The starting design is a 79-residue minibinder that lies across its target, the cyanobacterial protein XisI.

Target sequence: MAQLEKYRNSIKKVLTEYHKWVSGSANLDQESCLVFDEIHDQYFWLFMGWEGKKKIRNIQVHIRIKNDKIYIEEDWTEEGIANELLTEGVPKEDIVLAFHDPESRKFTEFAVV

Starting binder sequence: RRRKRRLINRRRLRRLRRRFEKLFESPDYTDEEVRDLAKEAYSMNRYIVADILVKLIKKEHPDIGDEELERIFRIILNL

Co-folded model of the target and the binder:
Amino acid sequence: MAQLEKYRNSIKKVLTEYHKWVSGSANLDQESCLVFDEIHDQYFWLFMGWEGKKKIRNIQVHIRIKNDKIYIEEDWTEEGIANELLTEGVPKEDIVLAFHDPESRKFTEFAVV
Amino acid sequence: RRRKRRLINRRRLRRLRRRFEKLFESPDYTDEEVRDLAKEAYSMNRYIVADILVKLIKKEHPDIGDEELERIFRIILNL
């Protein structure tokens, strides 16, 4: 559907902009990675590398599309991926804050499911 | 208005989590105390902070009702 393709493009745009933003930084200990599976609608932005002596593989953002809605499963951005998607024109009714347990989702303006 | 992209500072969030944990260890916490601590999260993604706090509240007060939980949630989100 044309709406779903717009959502895929918005997700990729937002995550790509974050990836580009950190890639302008000369952090040699960590690498920013994008993983886009457009067949199963799974979208990741993560850091791999080292924090001191610790090996890390830290998901910064995990988004998926389910039932024609965007589910935000993980979000370490200060602005908030939901707000980035609103700016891209995604209606709040099509965004689920999936990091909230289902009972708590009713307390926000975003979709429960 | 968007200034620039930032990631949540994990050390700052961890410190905030511990302060809320201490607050919720008491059954006598107040809305004012919750609001005062929540102000430190205003520069962070408050939806993520709210998730963390709901988990802490449920851990410390497993019989908490939906009405009180919603009230705390709205304080944190500034709604």
């Amino acid at each position: 559907m044309a709406q779903l393709e717009k959502y895929r493009n918005s997700i990729k745009k937002v995550l790509t902009e974050y990836h580009k933003w950190v890639s302008g930084s000369a952090n040699l200990d960590q690498e920013s990675c994008l993983v886009f599976d457009e067949i199963h609608d799974q979208y990741f932005w993560l850091f791999m590398g080292w924090e001191g002596k610790k090996k890390i593989r830290n998901i910064q953002v995990h988004i998926r599309i389910k039932n024609d809605k965007i589910y935000i499963e993980e979000d370490w951005t200060e602005e908030g991926i939901a707000n980035e998607l609103l700016t891209e024109g995604v209606p709040k009714e099509d965004i689920v804050l999936a990091f909230h347990d289902p009972e708590s989702r009713k307390f926000t303006e975003f979709a429960v499911v | 208005r968007r200034r620039k992209r930032r990631l949540i500072n994990r050390r700052r969030l961890r410190r905030l989590r511990r302060r809320f944990e201490k607050l919720f260890e008491s059954p006598d916490y107040t809305d004012e105390e919750v609001r005062d601590l929540a102000k430190e999260a205003y520069s962070m993604n408050r939806y993520i902070v709210a998730d963390i706090l709901v988990k802490l509240i449920k851990k410390e007060h497993p019989d908490i009702g939906d009405e009180e939980l919603e009230r705390i949630f709205r304080i944190i989100l500034n709604l």

The binder's N-terminal loop runs past the target's Trp21 and along the loop from Trp76 to Glu78, pairing backbone to backbone. Its third and fourth helices cover a second patch, around the target's Phe99, His100 and Phe107.

All structures and binding changes here are computed, and none has been checked by measurement. Each round mutates the binder's parent sequence, the best design so far, and is compared with it.

## Round 1: Ile8 and Asp51

What happens with tyrosine in place of Ile8 and isoleucine in place of Asp51? Predicted binding drops sharply.

In the parent, Ile8 lies against the target's Trp76, Thr77 and Glu78, with a backbone hydrogen bond to Trp76, while Asp51 meets Phe99 and His100. The variant has no reliable modelled placement, so its contacts cannot tell us which mutation is responsible.

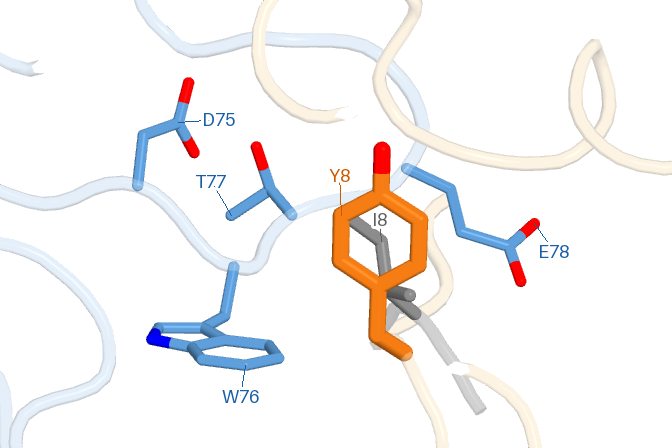
Tyrosine (orange) in place of Ile8 (gray), with the target's Asp75, Trp76, Thr77 and Glu78 in blue. In every panel, a dashed line is a polar contact in that particular model; only those that persist from model to model count as bonds in the text.

## Round 2: Glu70

Is binding preserved, improved or reduced with threonine in place of Glu70? It is predicted to be preserved.

Both side chains rest against the target's Phe107 from the fourth helix, suggesting that this contact needs neither glutamate's length nor its charge. The parent stays.

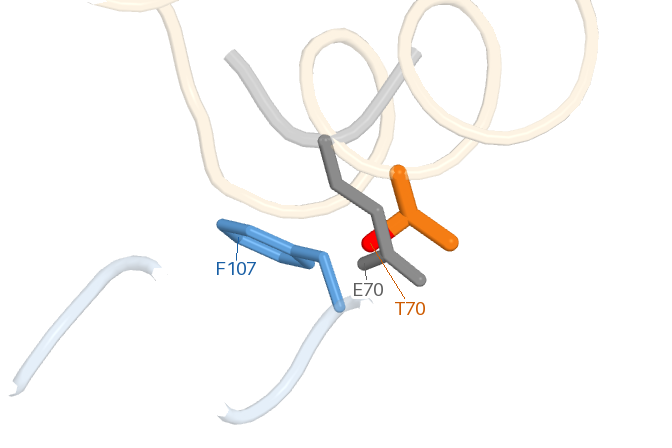
Threonine in place of Glu70, beside the target's Phe107.

## Round 3: Tyr47

Is phenylalanine in place of Tyr47 likely to gain or lose affinity? Probably neither, according to the prediction.

Removing the hydroxyl costs this third-helix residue its hydrogen bond to the target's Glu109, and side-chain contact with His100 and Thr108 fades. The ring still meets Leu97, Phe99 and Phe110, and the backbone bond to His100 survives. The ring seems to matter more than the hydroxyl. The parent keeps tyrosine.

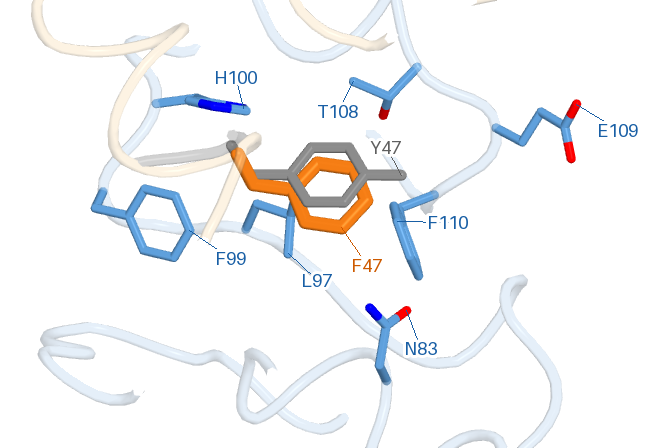
Phenylalanine in place of Tyr47, among target residues including Leu97, Phe99, Glu109 and Phe110.

## Round 4: Asn45 and Leu69

Does valine in place of Asn45, with methionine in place of Leu69, hurt binding? Yes, badly, in the prediction.

Asn45, in a binder loop, hydrogen-bonds to the target's Asp75 and pairs its backbone with Glu78; Leu69 touches Phe107. Valine cannot form side-chain hydrogen bonds, making it a plausible culprit, but the variant's placement is too uncertain to confirm that.

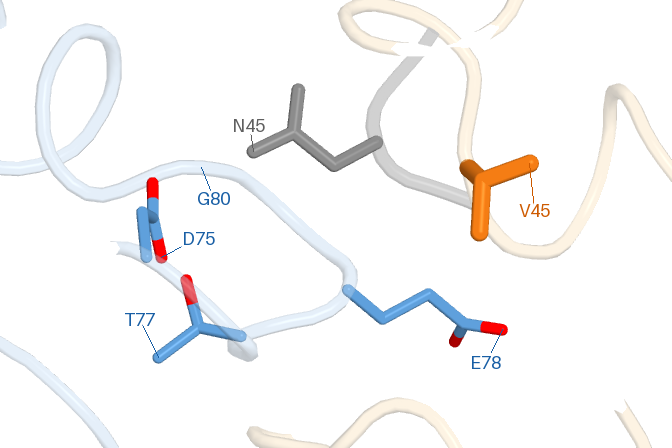
Valine in place of Asn45, near the target's Asp75, Thr77, Glu78 and Gly80.

## Round 5: Val54

What comes of isoleucine in place of Val54? There is no meaningful shift in predicted binding.

From the third helix, valine only grazes the target's Asp101 and Ser104, and isoleucine just brushes Ser104. One extra carbon apparently adds no useful contact, and the parent is unchanged.

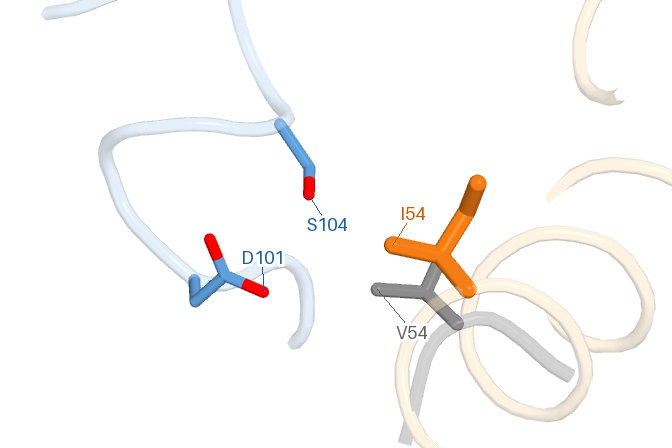
Isoleucine in place of Val54, near the target's Asp101 and Ser104.

## Round 6: Ile48

Does binding hold, rise or fall with valine in place of Ile48? It is predicted to rise.

Both residues sit against the target's Asp75 and Phe99, so the contacts do not explain the gain. The smaller side chain may simply fit more comfortably. Val48 joins the parent sequence.

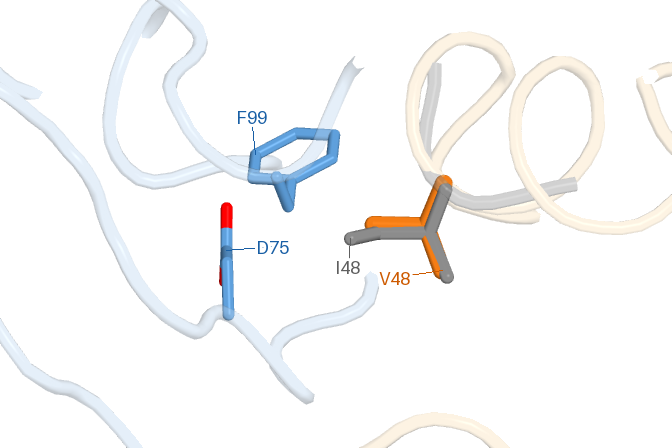
Valine in place of Ile48, against the target's Asp75 and Phe99.

## Round 7: Arg5 and Tyr47

Should we expect more or less affinity with lysine in place of Arg5 and arginine in place of Tyr47? Much less is predicted.

Lys5 still lies along the target's Glu17, Tyr18 and Trp21, but lacks arginine's salt bridge to Glu17. Arg47 gains a hydrogen bond to Asn83 and a salt bridge to Glu109, while losing Thr108 and His100, backbone bond included. It also puts a charge against the nonpolar Leu97, Phe99 and Phe110. That may outweigh the new bonds, although either mutation could contribute.

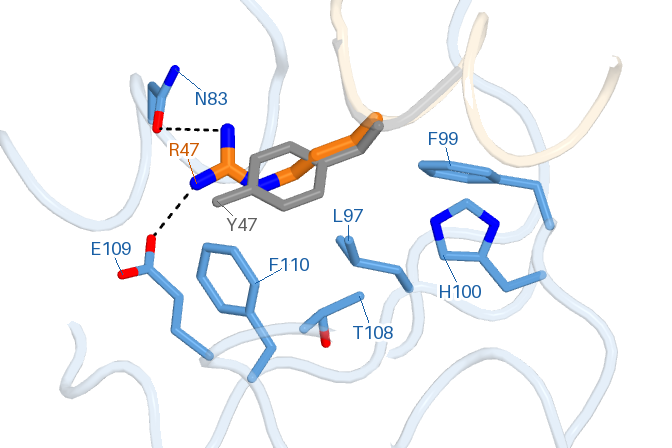
Arginine in place of Tyr47, with target residues including Asn83, Leu97, Phe99, Glu109 and Phe110.

## Round 8: Arg5 and Asp51

Does binding suffer with tyrosine in place of Arg5 and alanine in place of Asp51? No, it is predicted to improve.

Tyr5 trades the salt bridge with the target's Glu17 for a hydrogen bond and sets a ring against Tyr18 and Trp21. Ala51 keeps contact with Phe99 and His100 without pressing a carboxylate against them. Both changes make chemical sense, so the credit stays shared, and both enter the parent.

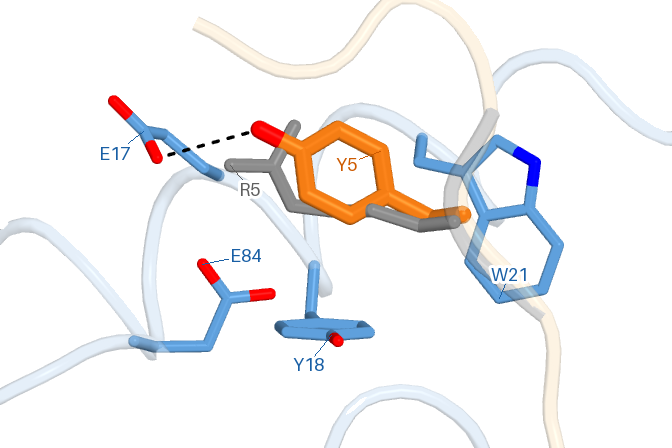
Tyrosine in place of Arg5, with the target's Glu17, Tyr18, Trp21 and Glu84.

## Round 9: Met44

What is the effect of arginine in place of Met44? Computed binding hardly moves.

Methionine, in the second helix, skims the target's Glu78. Arginine makes fuller contact, a backbone hydrogen bond to Glu78 and a salt bridge to Glu79. Meanwhile, the binder's Ile8 slips off Glu78 and Tyr47 loses its bond to Glu109. Gains and losses may cancel, and Met44 stays.

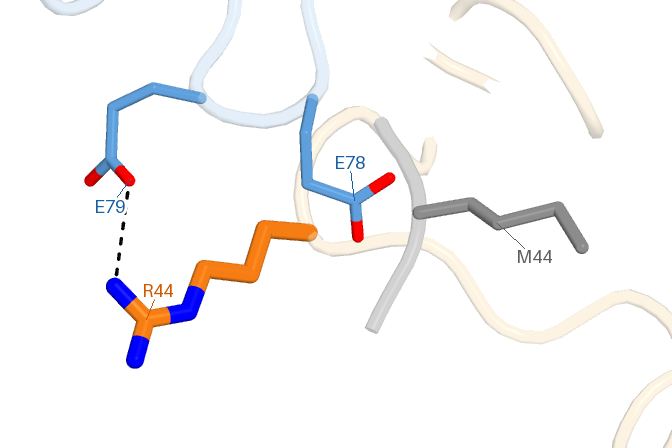
Arginine in place of Met44, beside the target's Glu78 and Glu79.

## Round 10: Val54 and Phe73

Is binding maintained, strengthened or weakened by phenylalanine in place of Val54 and tyrosine in place of Phe73? It is predicted to strengthen.

Where valine hardly reached the target, Phe54 meets His100, Ser104 and Phe107. In the fourth helix, Tyr73 keeps Phe107 and gives up His100 and Ser104 for contact with Thr108 and a hydrogen bond to Glu109. This round cannot separate their contributions, and both are carried forward.

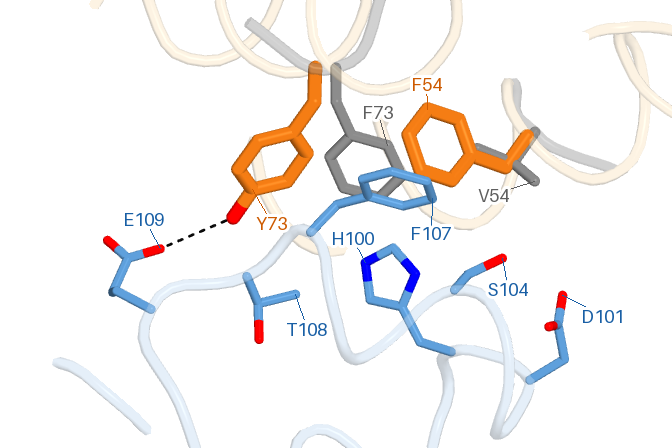
Phenylalanine in place of Val54 and tyrosine in place of Phe73, with target residues including His100, Ser104, Phe107 and Glu109.

## Round 11: Leu13 and Ala51

Is affinity likely to go up or down with methionine in place of Leu13 and glutamate in place of Ala51? The prediction says down.

Leucine leans on the target's Trp76 from the first helix, whereas methionine scarcely reaches it. Glu51 still touches Phe99 and His100, but brings back bulk and negative charge. Either change could account for the decline, and the pair is dropped.

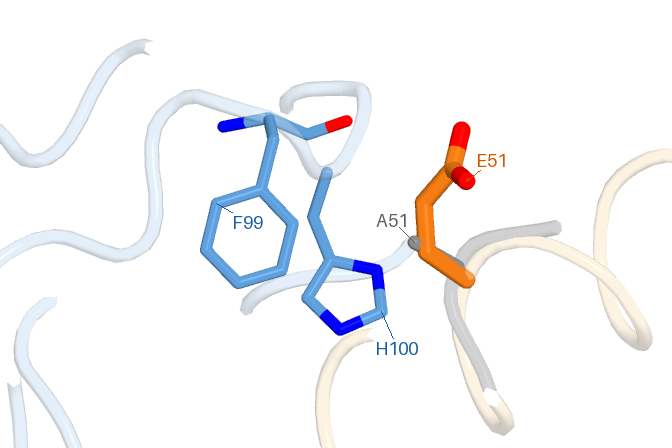
Glutamate in place of Ala51, beside the target's Phe99 and His100.

## Round 12: Tyr73

Does putting phenylalanine back in place of Tyr73 harm binding? No, it helps in the prediction.

The ring lets go of the target's Thr108 and Glu109, returns to His100 and Ser104, and keeps Phe107. Phe54 shifts away from Phe107 and gains Asp101 and Glu103. This new parent differs from the round 8 design only by Phe54, so the larger ring there is a predicted benefit by itself, probably because it spans a gap that valine and isoleucine leave open.

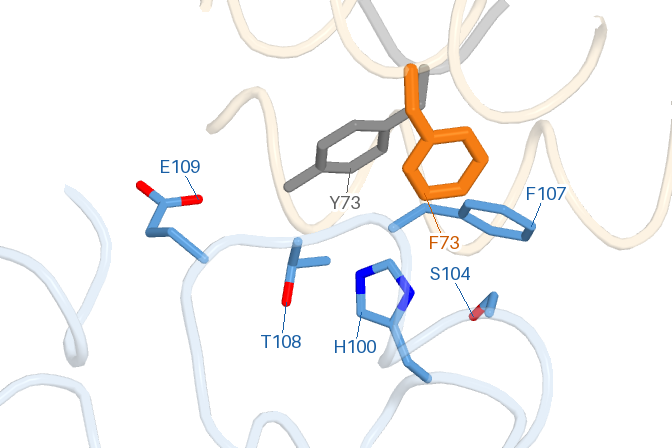
Phenylalanine in place of Tyr73, near the target's His100, Ser104, Phe107, Thr108 and Glu109.

## Round 13: Arg3 and Leu77

How does the binder fare with isoleucine in place of both Arg3 and Leu77? Predicted binding is greatly reduced.

Arg3 lightly touches the target's Glu78, and Leu77 rests on Thr108; neither isoleucine holds a lasting contact. The binder's Asn45 and Tyr47 also lose hydrogen bonds to Thr77 and Glu109, respectively. The effect seems to spread across the interface, with no way to assign it to one mutation.

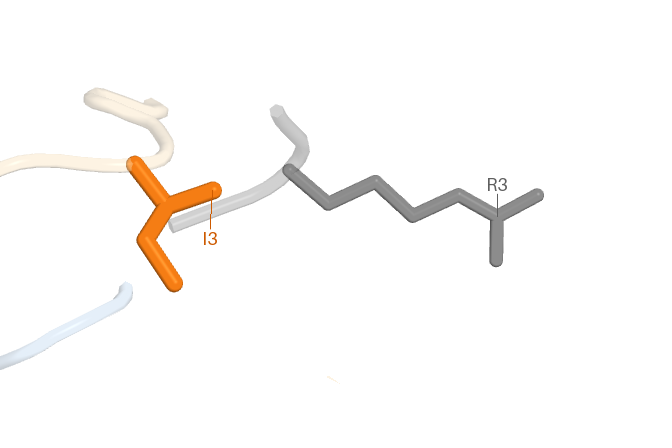
Isoleucine in place of Arg3, with the old binder overlaid on the new pose and no target residue close enough to draw.

## Round 14: Leu13 and Glu21

Is binding preserved, improved or reduced with tyrosine in place of Leu13 and arginine in place of Glu21? It is predicted to be reduced.

Tyr13 still touches the target's Trp76, and position 21 stays clear of the target either way, so the contacts offer no clear explanation. Tyrosine may fit less well, or the charge reversal may unsettle the already arginine-rich first helix. The parent stands.

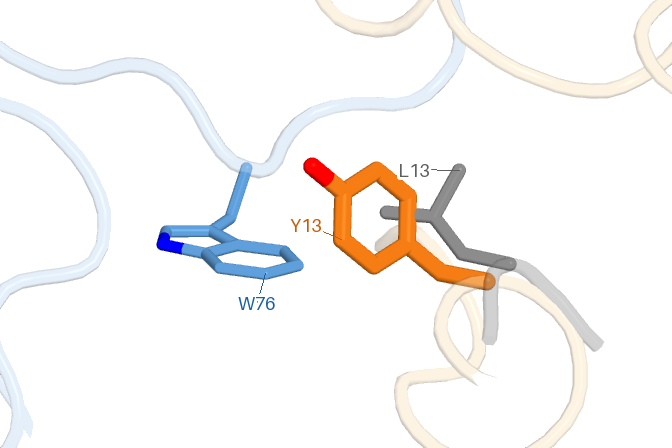
Tyrosine in place of Leu13, next to the target's Trp76.

## Round 15: Leu69

Would methionine in place of Leu69, on its own, gain or lose affinity? Predicted affinity holds about level.

Methionine keeps leucine's contact with the target's Phe107, though the binder's Phe73 loses touch with Ser104. This tolerance points toward Val45 as the trouble in round 4, with the caveat that the parent has since changed. Leu69 stays.

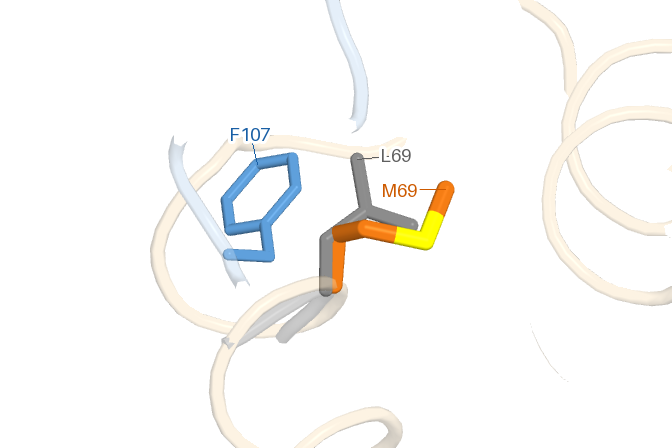
Methionine in place of Leu69, against the target's Phe107.

## Round 16: Arg1 and Ala51

Does tyrosine in place of Arg1, with leucine in place of Ala51, hurt binding? Yes, the predicted loss is large.

Position 1 has no persistent target contact before or after. Leu51 still meets the target's Phe99 and His100, but the binder's Lys55 comes off Asp101, and Phe73 comes off His100 and Ser104. Leucine may be propping the surfaces apart, though it is not tested alone.

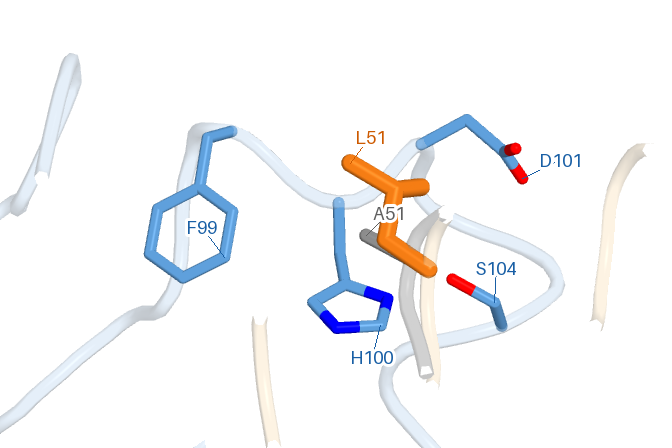
Leucine in place of Ala51, near the target's Phe99, His100, Asp101 and Ser104.

## Round 17: Leu7 and Arg10

What follows from isoleucine in place of Leu7 and aspartate in place of Arg10? Predicted binding is essentially unchanged.

Ile7 keeps the target's Trp45, Trp76 and Thr77 but loses Phe47 and Gln60, and Asp10 gives up arginine's contact with Trp76. The lost contacts seem dispensable as long as a nonpolar residue holds position 7. Neither mutation is adopted.

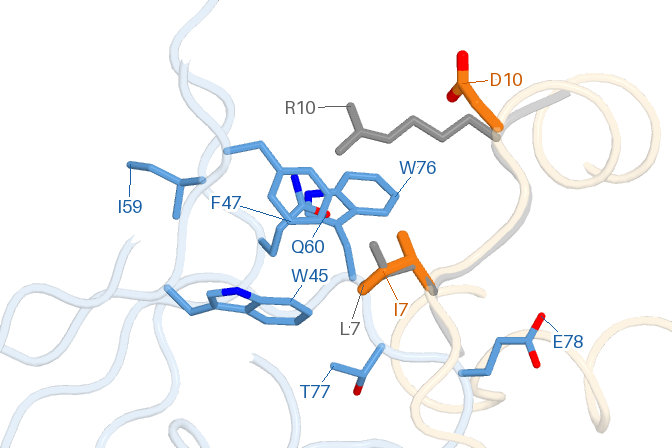
Isoleucine in place of Leu7 and aspartate in place of Arg10, with target residues including Trp45, Phe47, Gln60 and Trp76.

## Round 18: Arg2 and Ile8

Does binding hold, rise or fall with methionine in place of Arg2 and lysine in place of Ile8? It is predicted to fall steeply.

Arg2 makes no regular contact in this parent, and Met2 only brushes the target's Trp21. Lys8 loses Ile8's whole hold on Trp76, Thr77 and Glu78. The binder's Arg6 loses its backbone pairing with Glu78, and Tyr5 leaves Glu17 and Tyr18. The loop appears to be displaced, plausibly through position 8, and new salt bridges from Arg1 and Arg3 to the target's Glu84 do not compensate.

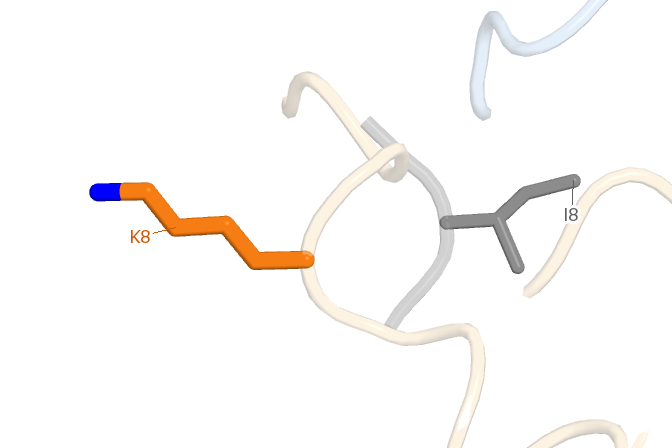
Lysine in place of Ile8, with the old binder superimposed on the new pose and no target residue near enough to show.

## Round 19: Leu13 and Lys58

Is isoleucine in place of Leu13, with arginine in place of Lys58, likely to gain or lose affinity? It is predicted to lose affinity.

Arg58 preserves lysine's salt bridge to the target's Glu103, while Ile13 falls out of contact with Trp76. Every replacement of Leu13 has come with a predicted decline, hinting that leucine's shape suits this spot, though each had a companion mutation.

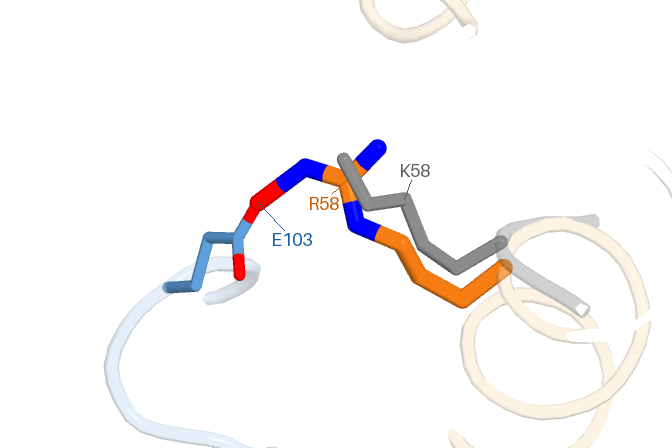
Arginine in place of Lys58, beside the target's Glu103.

## What XisI wants from a binder

The best design is the parent from round 12, carrying Tyr5, Val48, Ala51 and Phe54. It is predicted to bind far better than the start, and its interface is modelled with confidence.

Final sequence: RRRKYRLINRRRLRRLRRRFEKLFESPDYTDEEVRDLAKEAYSMNRYVVAAILFKLIKKEHPDIGDEELERIFRIILNL

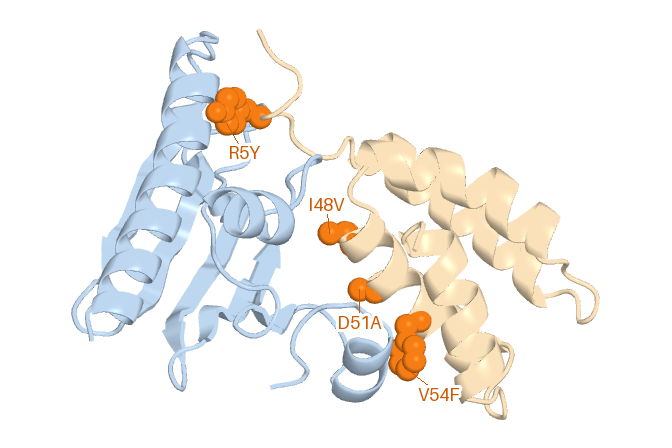
The final complex, with the target in pale blue, the binder in pale orange and the side chains that differ from the start as orange spheres.

At the target's Trp76 to Glu78 loop, the predictions favor keeping the backbone pairing through the binder's Arg6, Ile8 and Asn45, along with Asn45's hydrogen bond to Asp75. Around that pairing, they favor leucine or isoleucine at position 7, leucine at 13, and tyrosine at 5 against the target's Tyr18 and Trp21.

At the second patch, they favor matching size to space. Position 47 suits an aromatic ring against the target's Leu97, Phe99 and Phe110, while 48 and 51 do best with small nonpolar side chains. Phenylalanine is preferred at both 54 and 73, near the target's Ser104. Positions 69 and 70 tolerate some variation beside its Phe107.

The predictions argue against bulk or charge at 51, arginine at 47, and replacing Ile8, Leu13 or Asn45, although these warnings all rest on paired mutations. They also give little reason to chase extra salt bridges or hydrogen bonds at the expense of a close fit.